Mutating an antibody Fv against a Streptacidiphilus universal stress protein

The starting design is an antibody Fv that sits across strands and neighbouring helices of a universal stress protein from Streptacidiphilus. All structures and binding effects described here are computed, and none has been measured.

Target: MSHSGRVVVGVSGTPTSLQALRAAVVEARRSRSQLVAVLAWTPPGGEISYRRAPCPPLLRVWEDEAARRLRNSFDEAFGGLPEDLPVELVTVRGEAGVSLVYVADRSEDLLVVGAGPHDAWARLFHGSTTRHCVGHANCRVLAVPAPELLAELPRSLRHRVPVAPRELTTAVLPAAPDPAHPEPRP

Starting design: VH: QVQLVQSGAEVKKPGASVKVSCRASGYTFTNYKDSWVRQAPGQGLEWMGWINDNYGDTDYSQKLQGRVTMTTDTSTNTVYMELRTLQSDDTAVYYCAREELIPGLPFLPGRTEVWGQGTTVTVSS VL: DVVMTQSPLSLPVTLGQPASISCRSSQSLGQSHTFTSINWFQQGPGQSPRRLIYKVSKRDSGVPDRFSGSGSGTDFTLKISRVEAEDVGVYYCMQVSQGPSTFGGGTKVEIK

Binder residues carry HC or LC, for heavy or light chain, and untagged residues belong to the target. Numbering is sequential along each chain.

CDR-H3 gathers HC Ile102, HC Leu105 and HC Leu108 around the target's helical Tyr102. In CDR-L1, LC His33 and LC Phe35 pair their backbones with Thr91 on a strand. Salt bridges join HC Asp57 to Arg93 and LC Lys55 to Asp105. Each step starts from the best design so far, called the working design.

In step 1, the binder bearing HC leucine 105 to phenylalanine, LC glycine 30 to proline and LC threonine 34 to isoleucine is predicted to engage the target far less tightly than the starting design. The leucine lies against Val98, Ser99 and Tyr102, whereas the ring meets Gly94, Glu95 and Val98. LC Ile34 cannot keep the hydrogen bond to Glu63, and LC Pro30 makes no lasting contact. The pose shifts and backbone bonds to Glu95 and Thr91 are lost, though no single mutation can be blamed.

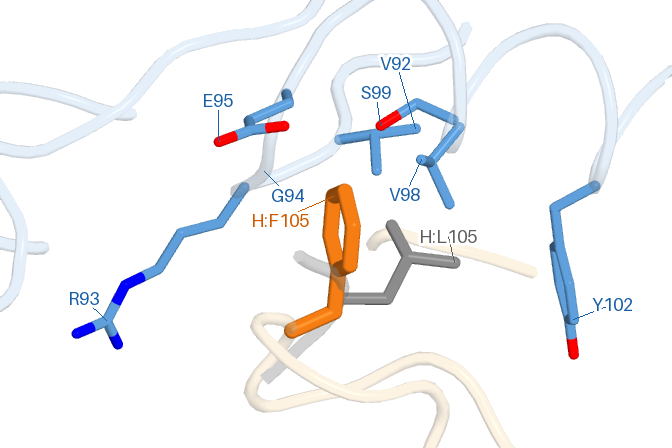
HC leucine 105 to phenylalanine near Val98, Ser99 and Tyr102, with the old side chain gray, the new one orange and target residues blue. Here and below, any dashes link polar atoms that lie close in one sampled model; some don't hold up in repeat predictions, and the text doesn't count them.

When step 2 introduces HC proline 106 to valine, LC phenylalanine 35 to tyrosine and LC proline 100 to serine, the modelled complex is tighter. HC Val106 still rests on Arg93, LC Tyr35 keeps the ring's contacts with Val90, Tyr102 and Val103, and LC Ser100 in CDR-L3 stays off the interface. Elsewhere, HC Tyr55 gains a backbone hydrogen bond to Arg93 and HC Asp57 a salt bridge to Arg60, while HC Phe107 leaves Arg93. Removing prolines may let the loops settle differently. All three mutations are kept.

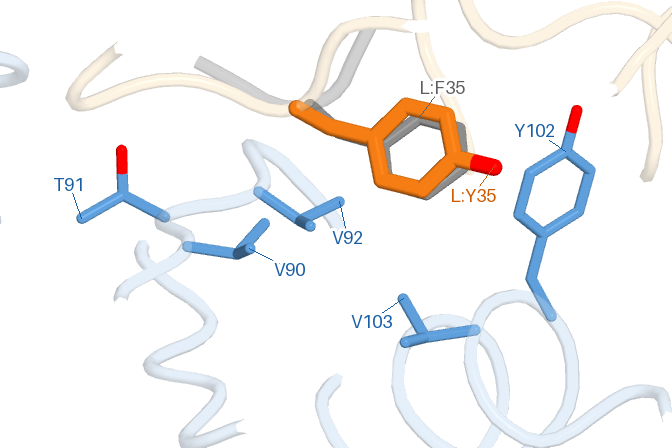
LC phenylalanine 35 to tyrosine beside Val90, Thr91, Tyr102 and Val103.

Step 3, HC tyrosine 55 to histidine with LC leucine 29 to alanine and LC lysine 55 to serine, is predicted to be affinity-reducing. LC Ser55, in CDR-L2, is short and uncharged, giving up the salt bridge to Asp105 and the hydrogen bond to Tyr102's backbone, which seems the likeliest cost. HC His55 gains a hydrogen bond to Glu47 but loses the one to Arg93, and LC Ala29 sheds only a glancing contact with Glu88.

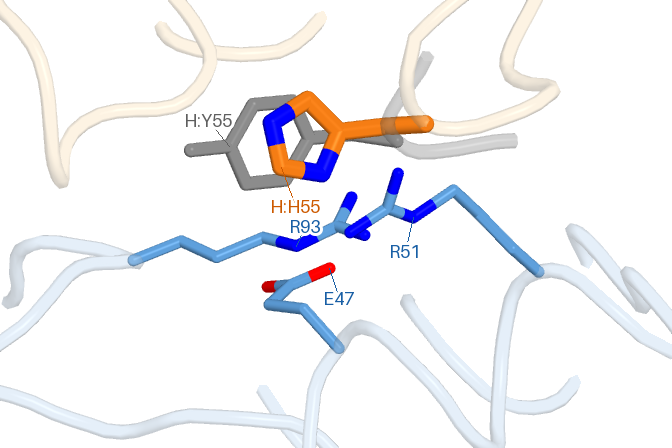
HC tyrosine 55 to histidine with Glu47, Arg51 and Arg93.

In step 4, HC glycine 56 to alanine is expected to leave affinity about where it is. This CDR-H2 position exchanges a backbone hydrogen bond to Tyr50 for packing against Tyr50 and Pro54, apparently an even trade. The working design stays as it is.

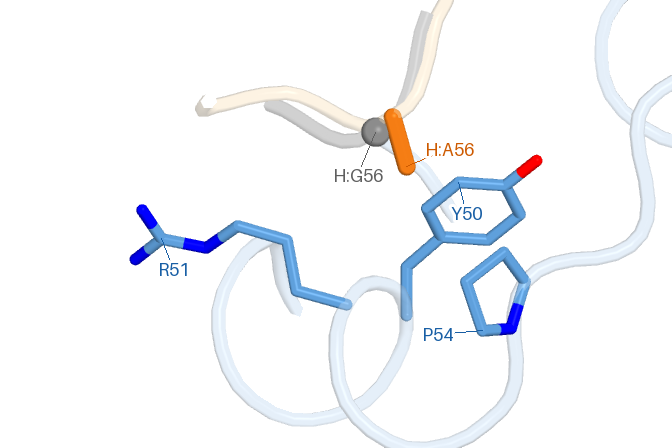
HC glycine 56 to alanine with Tyr50, Arg51 and Pro54.

Step 5 combines HC tyrosine 55 to tryptophan, HC leucine 108 to histidine and LC glutamine 98 to arginine, and the computed outcome is negative for binding. The tryptophan preserves the tyrosine's contacts. HC His108 puts a polar ring against Val92 and Tyr102, where leucine may be more comfortable. LC Arg98 reaches from CDR-L3 to form a salt bridge with Glu63, but also crowds the positively charged Arg60. LC Tyr35 loses its backbone bond to Thr91, another possible cost.

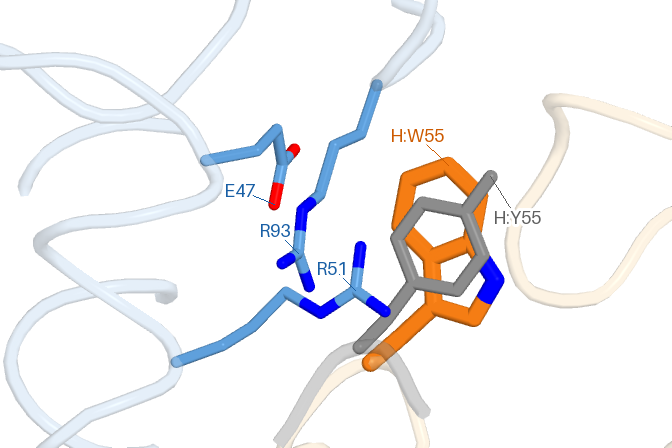
HC tyrosine 55 to tryptophan with Glu47, Arg51 and Arg93.

In the step 6 variant, with HC glycine 104 to leucine, HC leucine 105 to valine and LC tyrosine 35 to asparagine, predicted binding is weaker than in the working design. HC Leu104 retains the backbone bond to Glu95, but the shorter HC Val105 no longer reaches Ser99 or Tyr102. LC Asn35 holds only Val90, losing Tyr102, Val103 and the Thr91 pairing. Thinner hydrophobic cover on the helix plausibly explains the drop.

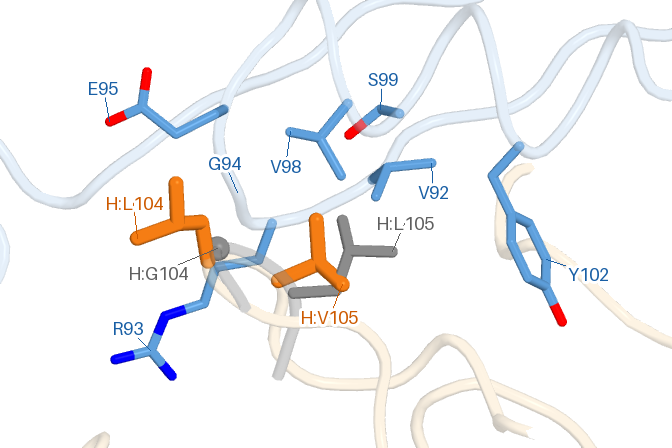
HC leucine 105 to valine and HC glycine 104 to leucine near Glu95, Val98 and Tyr102.

In step 7, the binder bearing HC lysine 33 to alanine, HC glycine 56 to alanine and LC serine 37 to threonine is predicted to hold the target more tightly than the working design. HC Ala56 trades the Tyr50 bond for contact with Arg51 and Pro54, and LC Thr34 gains a hydrogen bond to Glu63. The other mutated positions, in CDR-H1 and CDR-L1, have no stable contact before or after. Since HC Ala56 alone is neutral, they probably help indirectly, though the contacts do not show how. All three are carried forward.

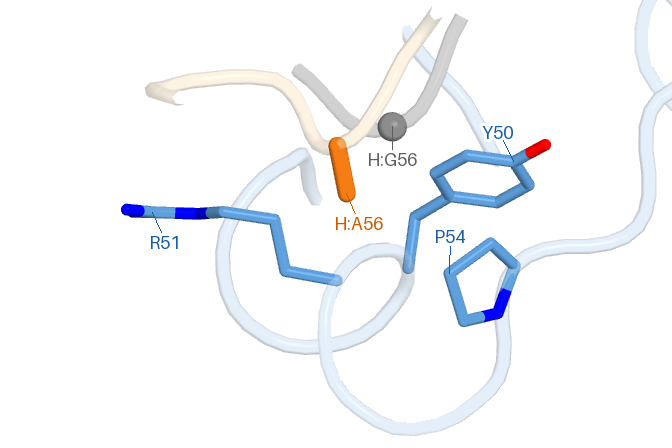
HC glycine 56 to alanine beside Tyr50, Arg51 and Pro54.

When step 8 introduces LC leucine 29 to proline, the modelled complex is tighter. The leucine only grazes Glu88, and the proline has no persistent contact. However, nearby LC Gln31 now lies against Leu81, hydrogen-bonds to the backbone of Val87 and pairs backbones with Leu89, while LC His33 and LC Thr34 give up some contacts. Proline restricts backbone rotation, so it may hold CDR-L1 in a shape that suits the strand. It joins the working design.

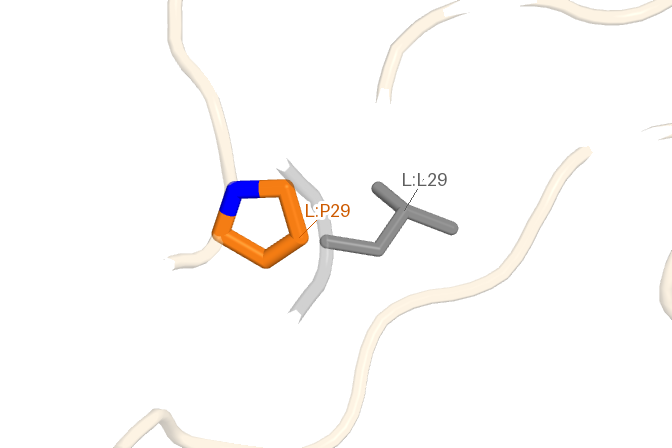
LC leucine 29 to proline, with no target residue close enough to draw.

Step 9, HC asparagine 54 to glycine with HC arginine 111 to leucine and LC serine 32 to lysine, is predicted to be roughly affinity-neutral. The two HC positions have little or no contact to lose. LC Lys32 leaves Leu89 for salt bridges with Glu63 and Asp64. The pose shifts, HC Asp57 switches from Arg93 to Arg51, and HC Leu105 loses Val98. Gains and losses seem to cancel, and nothing is kept.

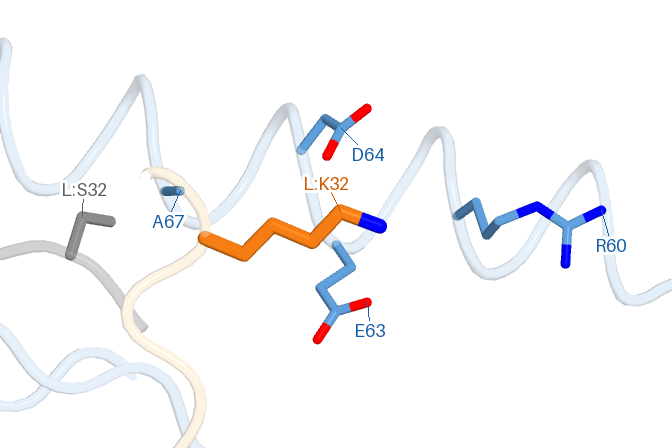
LC serine 32 to lysine near Arg60, Glu63 and Asp64, with the old binder laid onto the new pose.

In step 10, HC isoleucine 102 to phenylalanine, HC valine 106 to threonine and LC lysine 55 to threonine are together expected to lower affinity sharply. LC Thr55 hydrogen-bonds to Tyr102 but cannot replace the salt bridge to Asp105. HC Phe102 adds contact with Val98, yet HC Thr106 only brushes Arg93 and HC Gly104 loses its backbone bond to Glu95. The missing charge and a disturbed CDR-H3 may both contribute.

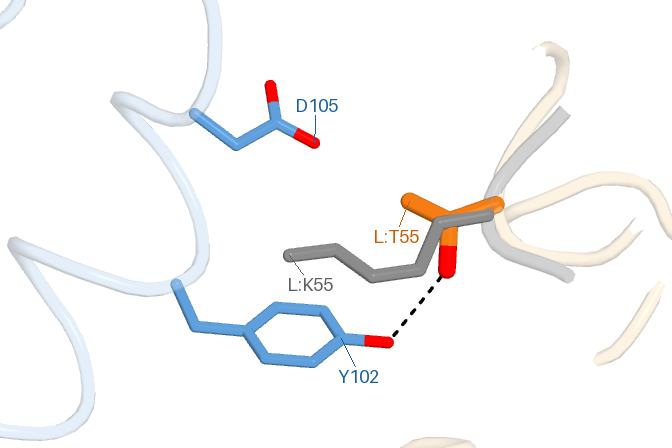
LC lysine 55 to threonine with Tyr102 and Asp105.

Step 11 tests HC glycine 104 to phenylalanine, and the computed outcome is essentially flat. The backbone bond to Glu95 survives, and the ring leans on that residue without evident benefit. This tolerance of bulk suggests that HC Leu104 is not the main problem in step 6. The glycine stays.

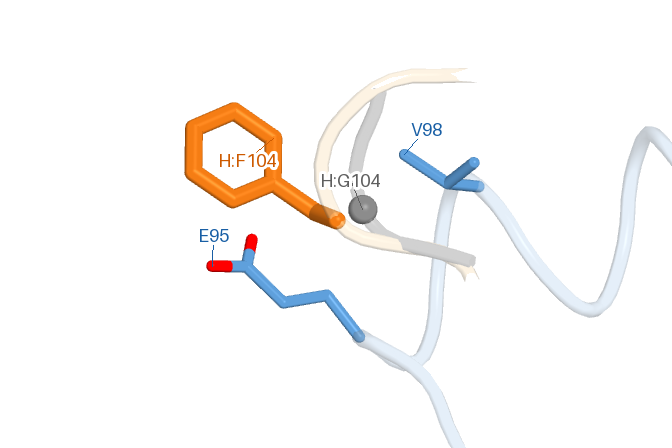
HC glycine 104 to phenylalanine with Glu95 and Val98.

In the step 12 variant, with HC alanine 56 to tryptophan, HC aspartate 57 to isoleucine and HC valine 106 to glutamate, predicted binding is about as strong as in the working design. The tryptophan meets Arg51 as alanine does, and the glutamate lets go of Arg93. HC Ile57 loses the Arg93 salt bridge but also removes a negative charge beside Glu47, which may compensate. None is kept.

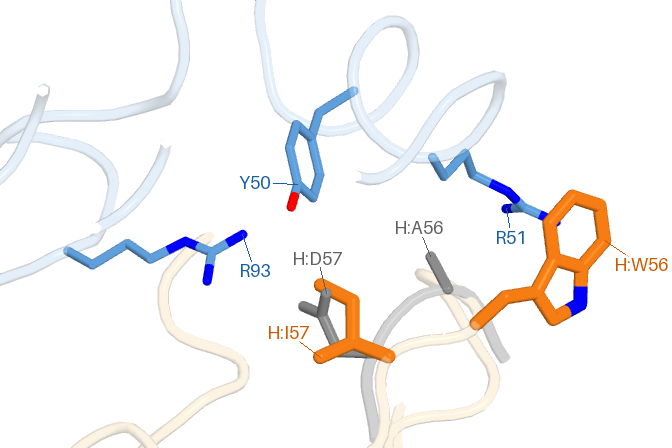
HC aspartate 57 to isoleucine and HC alanine 56 to tryptophan with Tyr50, Arg51 and Arg93.

In step 13, the binder bearing HC arginine 111 to glutamate is predicted to engage the target about as tightly as the working design. Neither side chain makes lasting contact from this CDR-H3 position, probably why reversing the charge matters so little. The arginine stays.

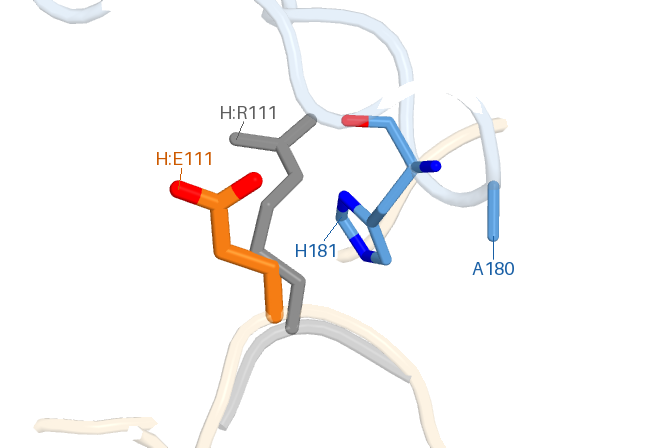
HC arginine 111 to glutamate with Ala180 and His181.

When step 14 introduces HC isoleucine 102 to leucine, HC leucine 105 to threonine and LC tyrosine 35 to valine, the modelled complex is weaker. HC Leu102 keeps Tyr102, but the smaller, polar HC Thr105 holds only Val98. LC Val35 preserves the Thr91 pairing and loses Val103. A new salt bridge from HC Asp53 to Arg51 apparently does not make up for the reduced packing.

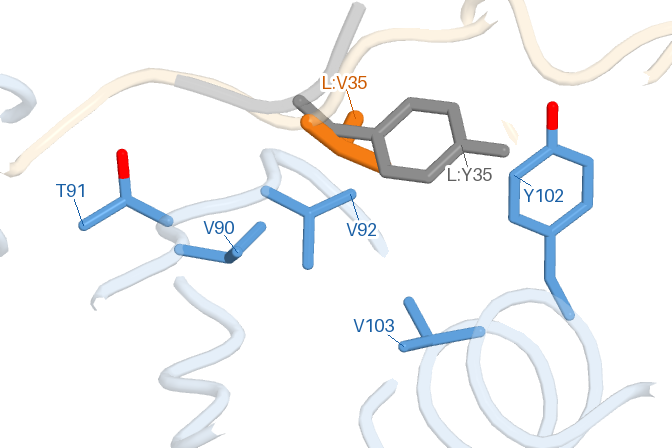
LC tyrosine 35 to valine beside Val90, Val92, Tyr102 and Val103.

The best design is the one from step 8, predicted to bind far better than the start, with a confidently modelled interface. It carries HC Ala33, HC Ala56, HC Val106, LC Pro29, LC Tyr35, LC Thr37 and LC Ser100.

Final design: VH: QVQLVQSGAEVKKPGASVKVSCRASGYTFTNYADSWVRQAPGQGLEWMGWINDNYADTDYSQKLQGRVTMTTDTSTNTVYMELRTLQSDDTAVYYCAREELIPGLVFLPGRTEVWGQGTTVTVSS VL: DVVMTQSPLSLPVTLGQPASISCRSSQSPGQSHTYTTINWFQQGPGQSPRRLIYKVSKRDSGVPDRFSGSGSGTDFTLKISRVEAEDVGVYYCMQVSQGSSTFGGGTKVEIK

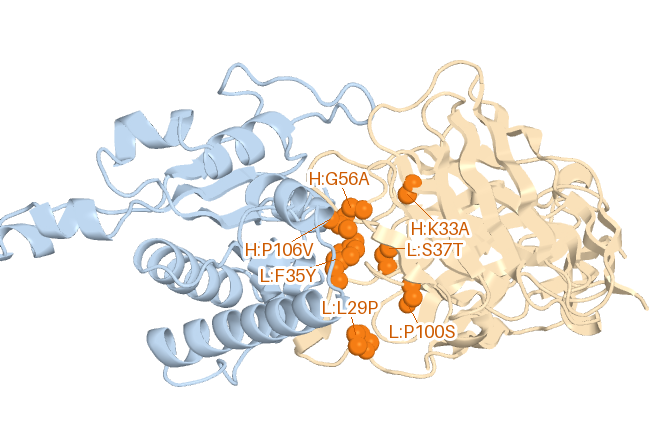
The whole final complex, with the target pale blue, the binder pale orange and side chains that differ from the start as orange spheres.

For this target, the predictions favor hydrophobic cover around Tyr102: leucine at HC 105, aliphatic side chains at HC 102 and HC 108, and an aromatic ring at LC 35. They also favor lysine at LC 55 facing Asp105, although all these preferences are inferred from combined mutations. Backbone pairing appears important too, both from HC 104 to Glu95 and from CDR-L1 to Leu89 and Thr91, and proline at LC 29 is the one mutation that improves predicted binding in isolation. The things to avoid are resizing HC Leu105, shrinking LC Tyr35 and removing the charge of LC Lys55. Extra bulk at HC 56 or HC 104 and charge changes at HC 111 look tolerated but bring no predicted gain.